# Mutating a minibinder against a MaoC-like domain protein

The target was a MaoC-like domain-containing protein from Rhodobacterales, and the sequence used may be just one domain of it. The binding site combined an exposed β-strand with an adjoining surface of helices and loops.

Target sequence: MSFPDTIPPLSIRPGPETAEAYAALTQDWNPIHLDADFAAATPFGKPIAHGTMALNLLVEAVARAGFRIAELDIRFTAPTFVGQALTASARRREGAEYAVEVYADGETAVLTGTATLDMRGTGPDTAT

Starting 63-residue minibinder: GIRINFAEIAEAVEEESEEIDDEVIDKVLRKFFASKGAAGAYTKDPEFAAFIKELFKRYLRER

In silico complex, binder last:
Amino acid sequence: MSFPDTIPPLSIRPGPETAEAYAALTQDWNPIHLDADFAAATPFGKPIAHGTMALNLLVEAVARAGFRIAELDIRFTAPTFVGQALTASARRREGAEYAVEVYADGETAVLTGTATLDMRGTGPDTAT
Amino acid sequence: GIRINFAEIAEAVEEESEEIDDEVIDKVLRKFFASKGAAGAYTKDPEFAAFIKELFKRYLRER
């Protein structure tokens, strides 16, 4: 299999329930993610999603296409607000190198950069 | 930007120890981020550090 020109986009909408589940998973209980009154007192004004959610979505989009990320060169360019829809996508620049992005609500880039993909091994099958 | 090379990290982990466990991975990741001038990104953000470590473990399983 060769590297496709695009990776199929993948979307999620992390709401308050997702933010709470993610806090429990990561043990990051910062009230900026969970408490509307706390967040209102910050420059953000509303709860923001955990920063790694956007990157996790990109990783999952790549994995569903049958690849894995060997190298990343990315930046987080805006916060994701809890309740916004995130969409991860990638377009091939050259060879195994992809321009990658995650957008909130189809308008705001929250993660941009490049990723170098490689072929997934057979996972557990190769570990005999 | 944040730059991560999982293949490079995997090679360093193999050179560090015959046994690959969380302790070895964490040591190599600290060194990797320090070598890129980004030690604080790993050492001062436990959520990010935990996420990157799990992502690297996934990379190893799928290699």

The binder started out using two elements. Its N-terminal segment paired with the target strand, with backbone hydrogen bonds from binder I2, I4 and F6 to target I74, L72 and A70, respectively. Its fourth helix lay across the adjoining surface, reaching from target D28 to target R68 and R120.

All structures and changes in binding here came from computation, with nothing measured in a lab. Mutations always refer to the binder, and each mutant was built on and compared with the working design, meaning the best one up to that point.

## Mutant 1

F6->Q + F51->L + R58->Y + Y59->E scored far below the starting design. The mutant could not be placed reliably on the target, so only the old contacts offered clues. Binder F6 had rested against target A70. On the fourth helix, F51 had nestled among target T52, L55 and N56, R58 had formed a salt bridge with target E60, and Y59 had covered target R68, I69 and A70. Removing the aromatic rings probably cost much of the buried surface, though no single mutation could be blamed.

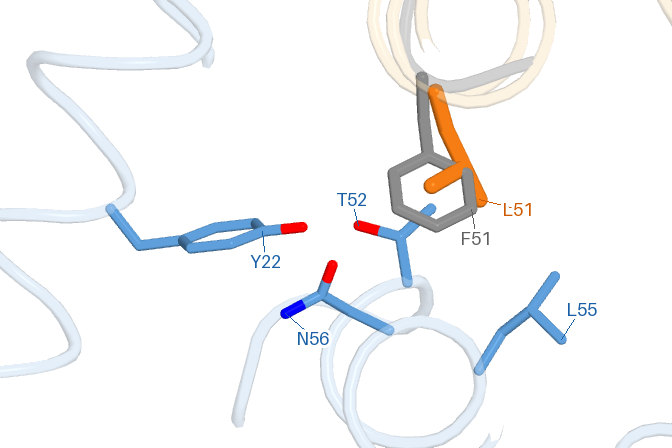
F51->L laid onto the earlier design's pose, with the old side chain in gray, the new one in orange, and target Y22, T52, L55 and N56 in blue. These views use one predicted model apiece and draw its polar contacts as dashes; the text goes by what most predictions agree on, which may be fewer bonds.

## Mutant 2

For G1->R + I4->E + R58->H, the predicted effect was strongly negative, and no dependable binding mode emerged. Binder G1 had only grazed target D73, I74 and R75, whereas I4 had paired with the backbone of target L72. Glutamate can make the same backbone bond, but it may have put a charge in a nonpolar spot. Histidine, shorter than arginine and mostly neutral, was also unlikely to keep the salt bridge to target E60.

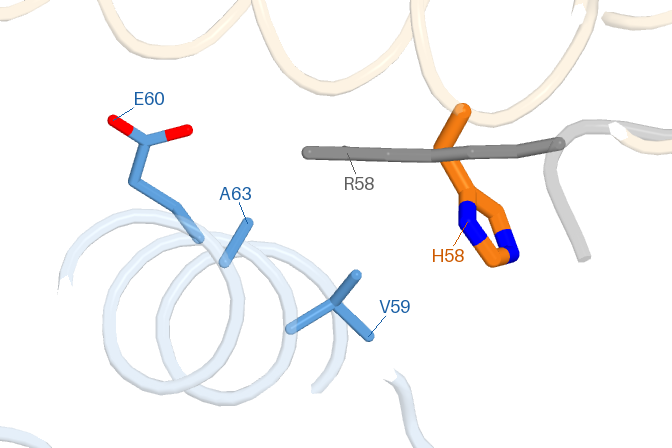
R58->H shown with target V59, E60 and A63.

## Mutant 3

N5->M + F51->L + Y59->E also scored far below the starting design, with its position on the target unresolved. Binder N5 had lain against target E71 in the strand pairing. The other two mutations were shared with mutant 1, which cast suspicion on that pair. Leucine offers less surface than phenylalanine, and glutamate would have brought a negative charge to where the tyrosine had hydrogen-bonded to acidic target D118.

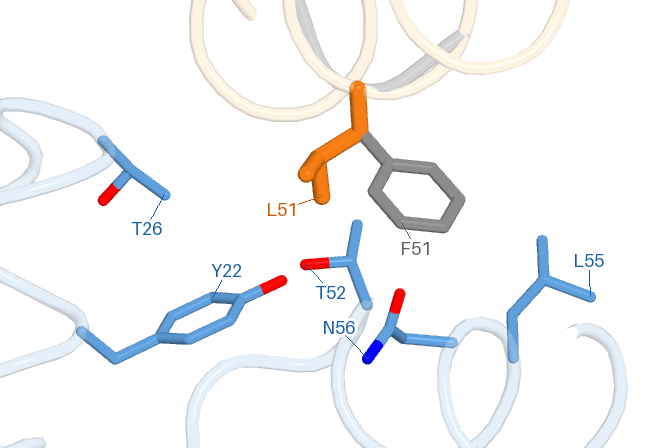
F51->L laid onto the earlier design's pose, beside target Y22, T26, T52, L55 and N56.

## Mutant 4

The predicted effect of N5->D + Y59->F was neutral, so the starting design stayed. Binder D5 still touched target E71, now with like charges close together. Binder F59 kept the backbone hydrogen bond to target R68 and contact with target R68 and A70, but gave up the contact with target I69 and the hydrogen bond to target D118. The salt bridge from binder R58 to target E60 also disappeared. Unless the mutations offset each other, neither that bridge nor the tyrosine hydroxyl was essential.

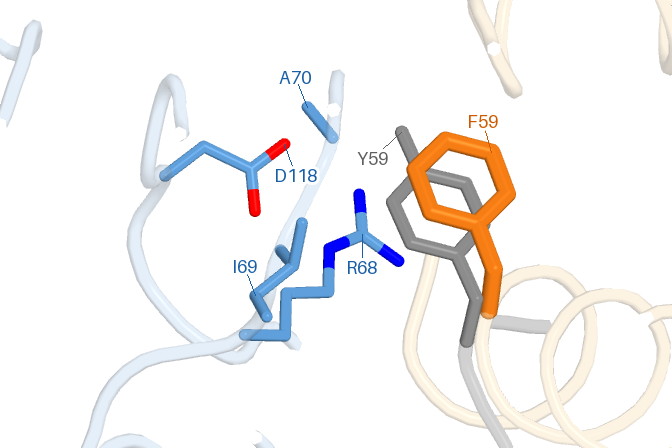
Y59->F shown with target R68, I69, A70 and D118.

## Mutant 5

E47->G + F51->W + Y59->D + E62->I had a large negative predicted effect and gave no trustworthy complex. All four sat on the fourth helix. Binder E47 had hydrogen-bonded to target T52, and E62 had formed a salt bridge with target R120, interactions that glycine and isoleucine side chains cannot supply. Tryptophan may have been too bulky for the space around binder F51, while aspartate removed the ring at 59. Any of these could have contributed.

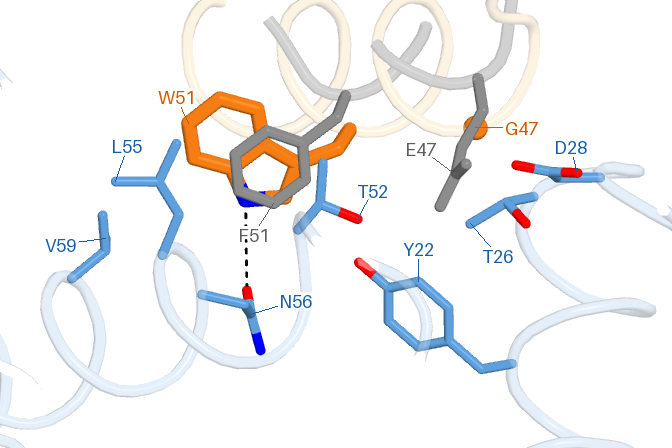
F51->W and E47->G shown with target Y22, T26, D28, T52, L55, N56 and V59.

## Mutant 6

A7->Y + F51->H + R58->L scored below the starting design, and its placement was too uncertain to read new contacts. Binder A7 had only skimmed target A70. Histidine kept a ring at 51, but a smaller, more polar one that plausibly suited target L55 less well. The added bulk at 7 and the lost charge at 58 were alternative explanations.

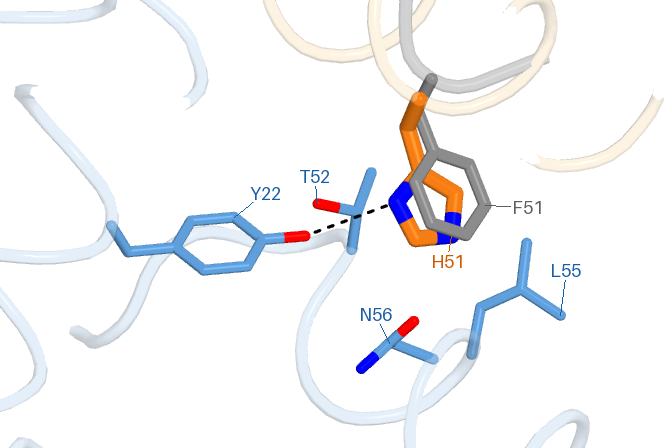
F51->H shown with target Y22, T52, L55 and N56.

## Mutant 7

With F51->E + L55->F + Y59->F + E62->D, the predicted effect was strongly negative, and the binder found no convincing position. Y59->F had been tolerated in mutant 4, so the other mutations were likelier causes. Glutamate at 51 was a natural suspect, since burying a charge in place of a phenyl ring is costly. However, binder L55, against target V59, had also been enlarged, and a shorter acid at 62 might not have reached target R120.

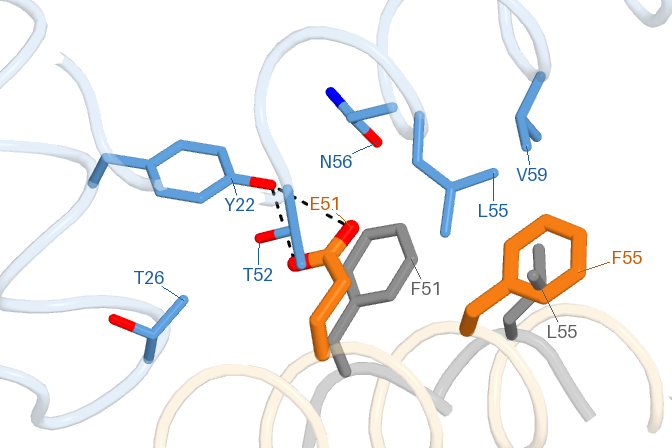
F51->E and L55->F shown with target Y22, T26, T52, L55, N56 and V59.

## Mutant 8

A7->T scored above the starting design and became the working design. This position lay in the binder's first helix, at the rim of the interface, where alanine and threonine alike made only glancing contact with target A70. The gain belonged to this mutation alone, but the contacts did not explain it.

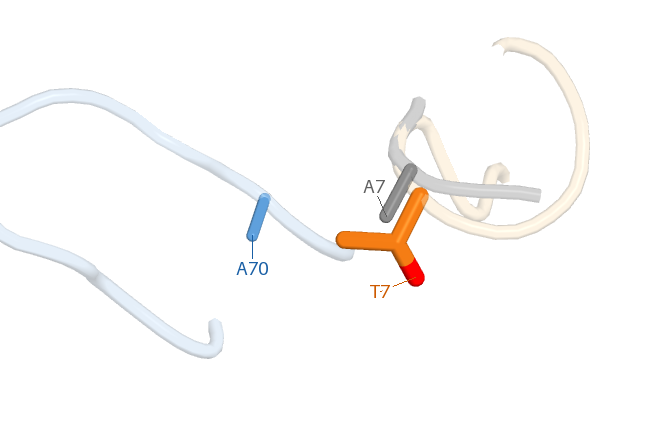
A7->T shown with target A70.

## Mutant 9

F6->L + E47->N + L55->S + E62->Y scored far below the working design, leaving no reliable complex to inspect. Binder F6 and L55 had provided nonpolar contact with target A70 and V59, respectively, and a small, polar serine seemed a poor partner for that valine. Binder E47 had touched target T26, D28, H50 and T52, and tyrosine at 62 could not replace the salt bridge to target R120. The individual costs could not be separated.

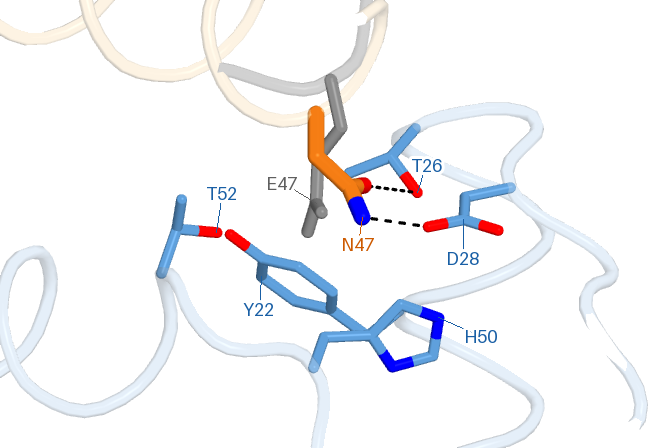
E47->N shown with target Y22, T26, D28, H50 and T52.

## Mutant 10

The predicted effect of I4->V + L55->Y was positive, and both mutations were carried forward. Binder V4 kept the backbone hydrogen bond to target L72, although the smaller side chain no longer leaned on that residue. Binder Y55 preserved the contact with target V59 and also reached target I69, touching it and hydrogen-bonding to its backbone. Elsewhere, binder E47 gained a hydrogen bond to the backbone of target T52, and binder Y59 gained one to target R68.

Tyrosine can cover a nonpolar patch while its hydroxyl satisfies an exposed backbone group. That made it an appealing explanation, but neither mutation was tested alone.

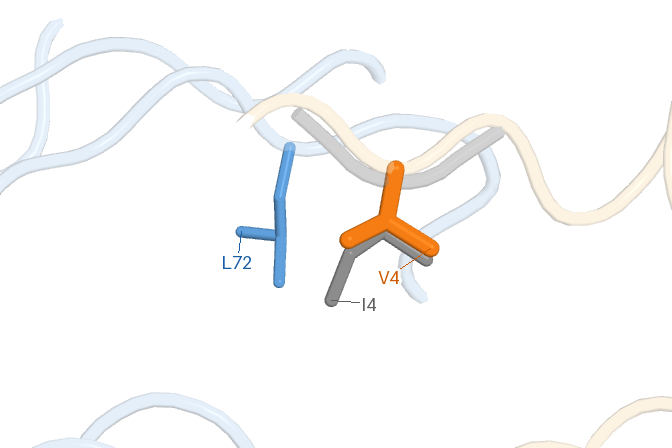
I4->V shown with target L72.

## Mutant 11

E47->S + K53->R + Y59->F scored above the working design and replaced it. Binder E47 had hydrogen-bonded to target G51 and T52, but at the price of sitting near the like charge of target D28. Serine gave up those bonds, settled against target T26 and D28, and hydrogen-bonded to that aspartate. Binder P46 now met target D28 too, and binder I2 met target I74, although binder D45 came close to the like charge of target D28.

Binder position 53 had no lasting target contact before or after. F59 lost the tyrosine's side-chain hydrogen bonds but still covered target R68, I69 and A70. Swapping a repulsion for a hydrogen bond at 47 may have helped, though it was not isolated.

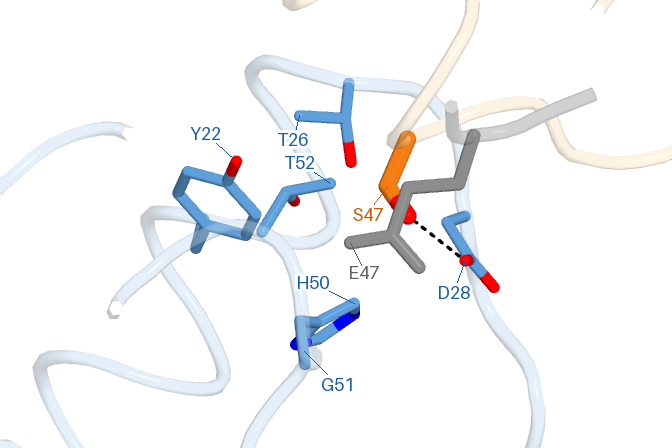
E47->S shown with target Y22, T26, D28, H50, G51 and T52.

## Mutant 12

Y55->D + R58->M + F59->Y + R63->H had a strongly negative predicted effect, with no well-defined binding mode. Aspartate at 55 replaced the ring lying over target V59 and I69 with a short, charged group, probably a poor match for those nonpolar residues. The mutant also removed the arginines at 58 and 63, which had formed salt bridges with target E60 and D125. Tyrosine at 59 had served in earlier working designs and was the least suspicious change.

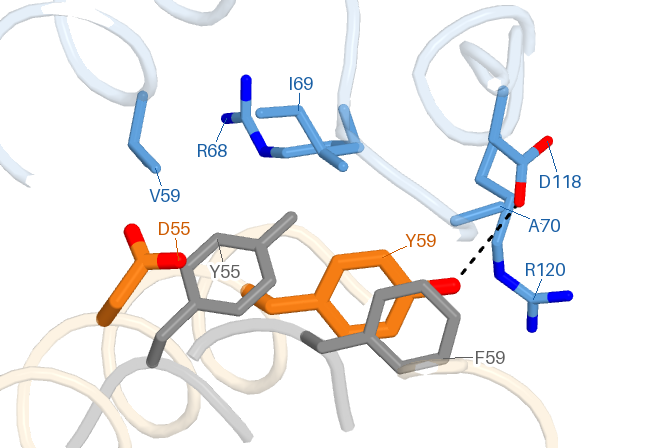
F59->Y and Y55->D shown with target V59, R68, I69, A70, D118 and R120.

## Mutant 13

P46->I scored about level with the working design and was not adopted. At the start of the fourth helix, isoleucine touched target D28 just as proline had. Contacts from binder I2 to target I74 and from binder F59 to target I69 dropped away. The position apparently tolerated either residue, with the larger one finding no new partner.

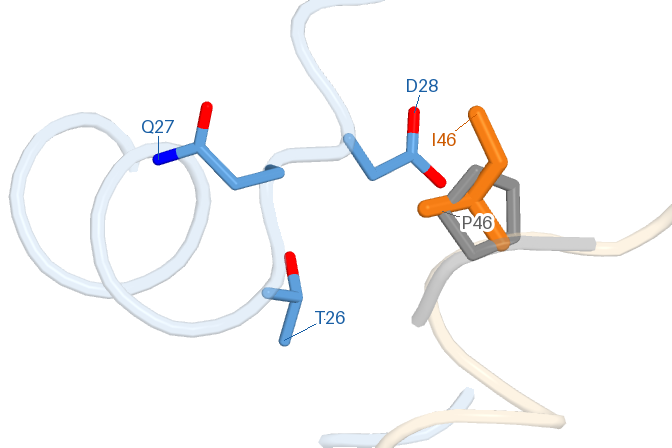
P46->I shown with target T26, Q27 and D28.

## Mutant 14

For N5->D + K36->N + P46->I + E54->M, the predicted effect was positive, and all four entered the working design. Binder E54 had made no steady contact, whereas methionine reached target L25, adding a nonpolar pairing along the fourth helix. Binder I46 stayed against target D28, to which S47 gained a backbone hydrogen bond. Position 36, in the second helix, remained off the interface. On the strand, binder D5 sat by the like charge of target E71, R3 lost its salt bridge to target D73, and I2 lost its packing against target I74.

N5->D and P46->I had each appeared in a neutral mutant, which pointed toward E54->M. Still, a contribution from K36->N or from the combination could not be excluded.

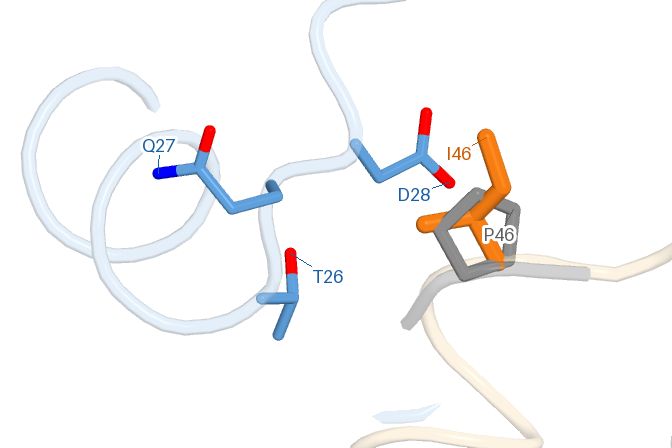
P46->I in this mutant, shown with target T26, Q27 and D28.

## Mutant 15

G1->N had essentially no predicted effect, and the working design kept its glycine. Where glycine had only brushed the target strand, asparagine hydrogen-bonded to target D73 and lay against target I74 and R75. The extra contacts brought no benefit, perhaps because an exposed chain end interacts about as well with water.

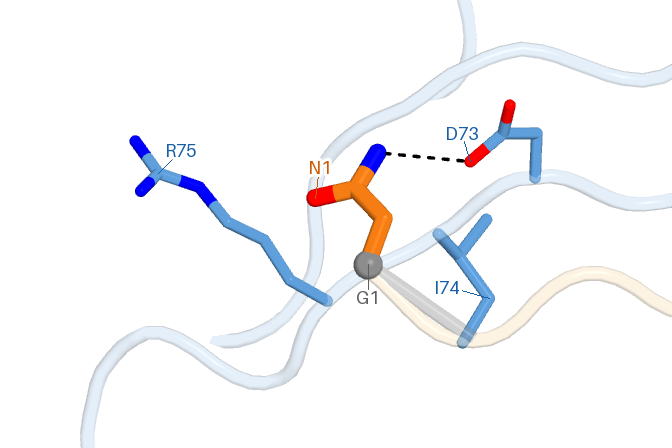
G1->N shown with target D73, I74 and R75.

## Mutant 16

G1->W + V4->G scored far below the working design and could not be positioned with confidence. Binder V4 had sat in the middle of the strand pairing, bonded to target L72. Valine and isoleucine favor β-strands, while glycine is very flexible, so the strand may have been destabilized. That reading also fitted the glutamate in mutant 2, another weaker strand former. Both mutants put a large residue at position 1 as well, however, so position 4 was never isolated.

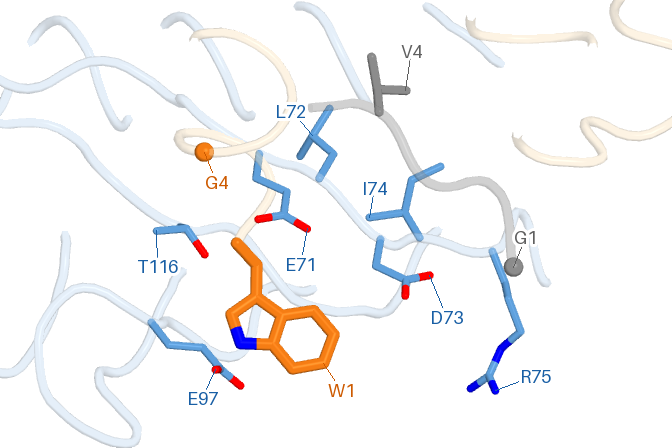
G1->W and V4->G laid onto the earlier design's pose, beside target E71, L72, D73, I74 and R75.

## The final design and what the target wants

The best design was mutant 14, which scored far above the start and had a confidently predicted interface. It carried I4->V + N5->D + A7->T + K36->N + P46->I + E47->S + K53->R + E54->M + L55->Y + Y59->F.

Final sequence: GIRVDFTEIAEAVEEESEEIDDEVIDKVLRKFFASNGAAGAYTKDISFAAFIRMYFKRFLRER

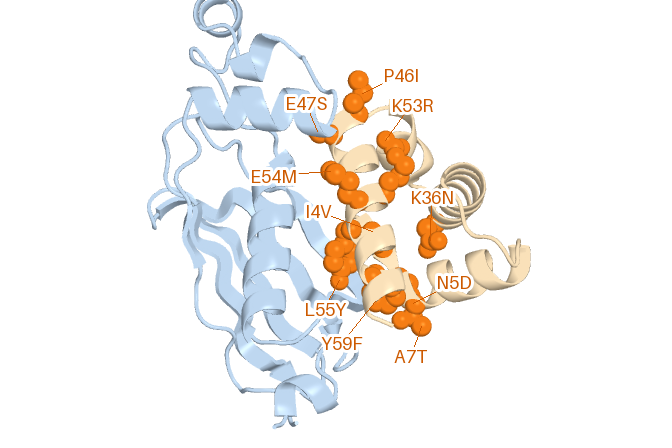
The whole final complex, with the target in pale blue, the binder in pale orange, and side chains that differ from the start as orange spheres.

The predictions favored a binder whose positions 2, 4 and 6 paired with the backbone of target I74, L72 and A70, with a β-branched residue at 4. Just beyond that segment, they preferred threonine to alanine at 7.

Along the fourth helix, they favored an aromatic face: phenylalanine at 51 against target T52, L55, N56 and V59, tyrosine at 55 reaching target V59 and I69, and phenylalanine or tyrosine at 59 over target R68 and A70. Binder F48, never mutated, added contact with target T52 and L55. The best design also had a small, neutral hydrogen-bonding residue at 47 for target D28 and a nonpolar one at 54 for target L25.

The predictions disfavored designs that replaced binder F51, put acids at 55 or 59 or serine at 55, or placed glycine or glutamate at 4. Those changes always came with others, so they are patterns to avoid whose individual costs remain uncertain.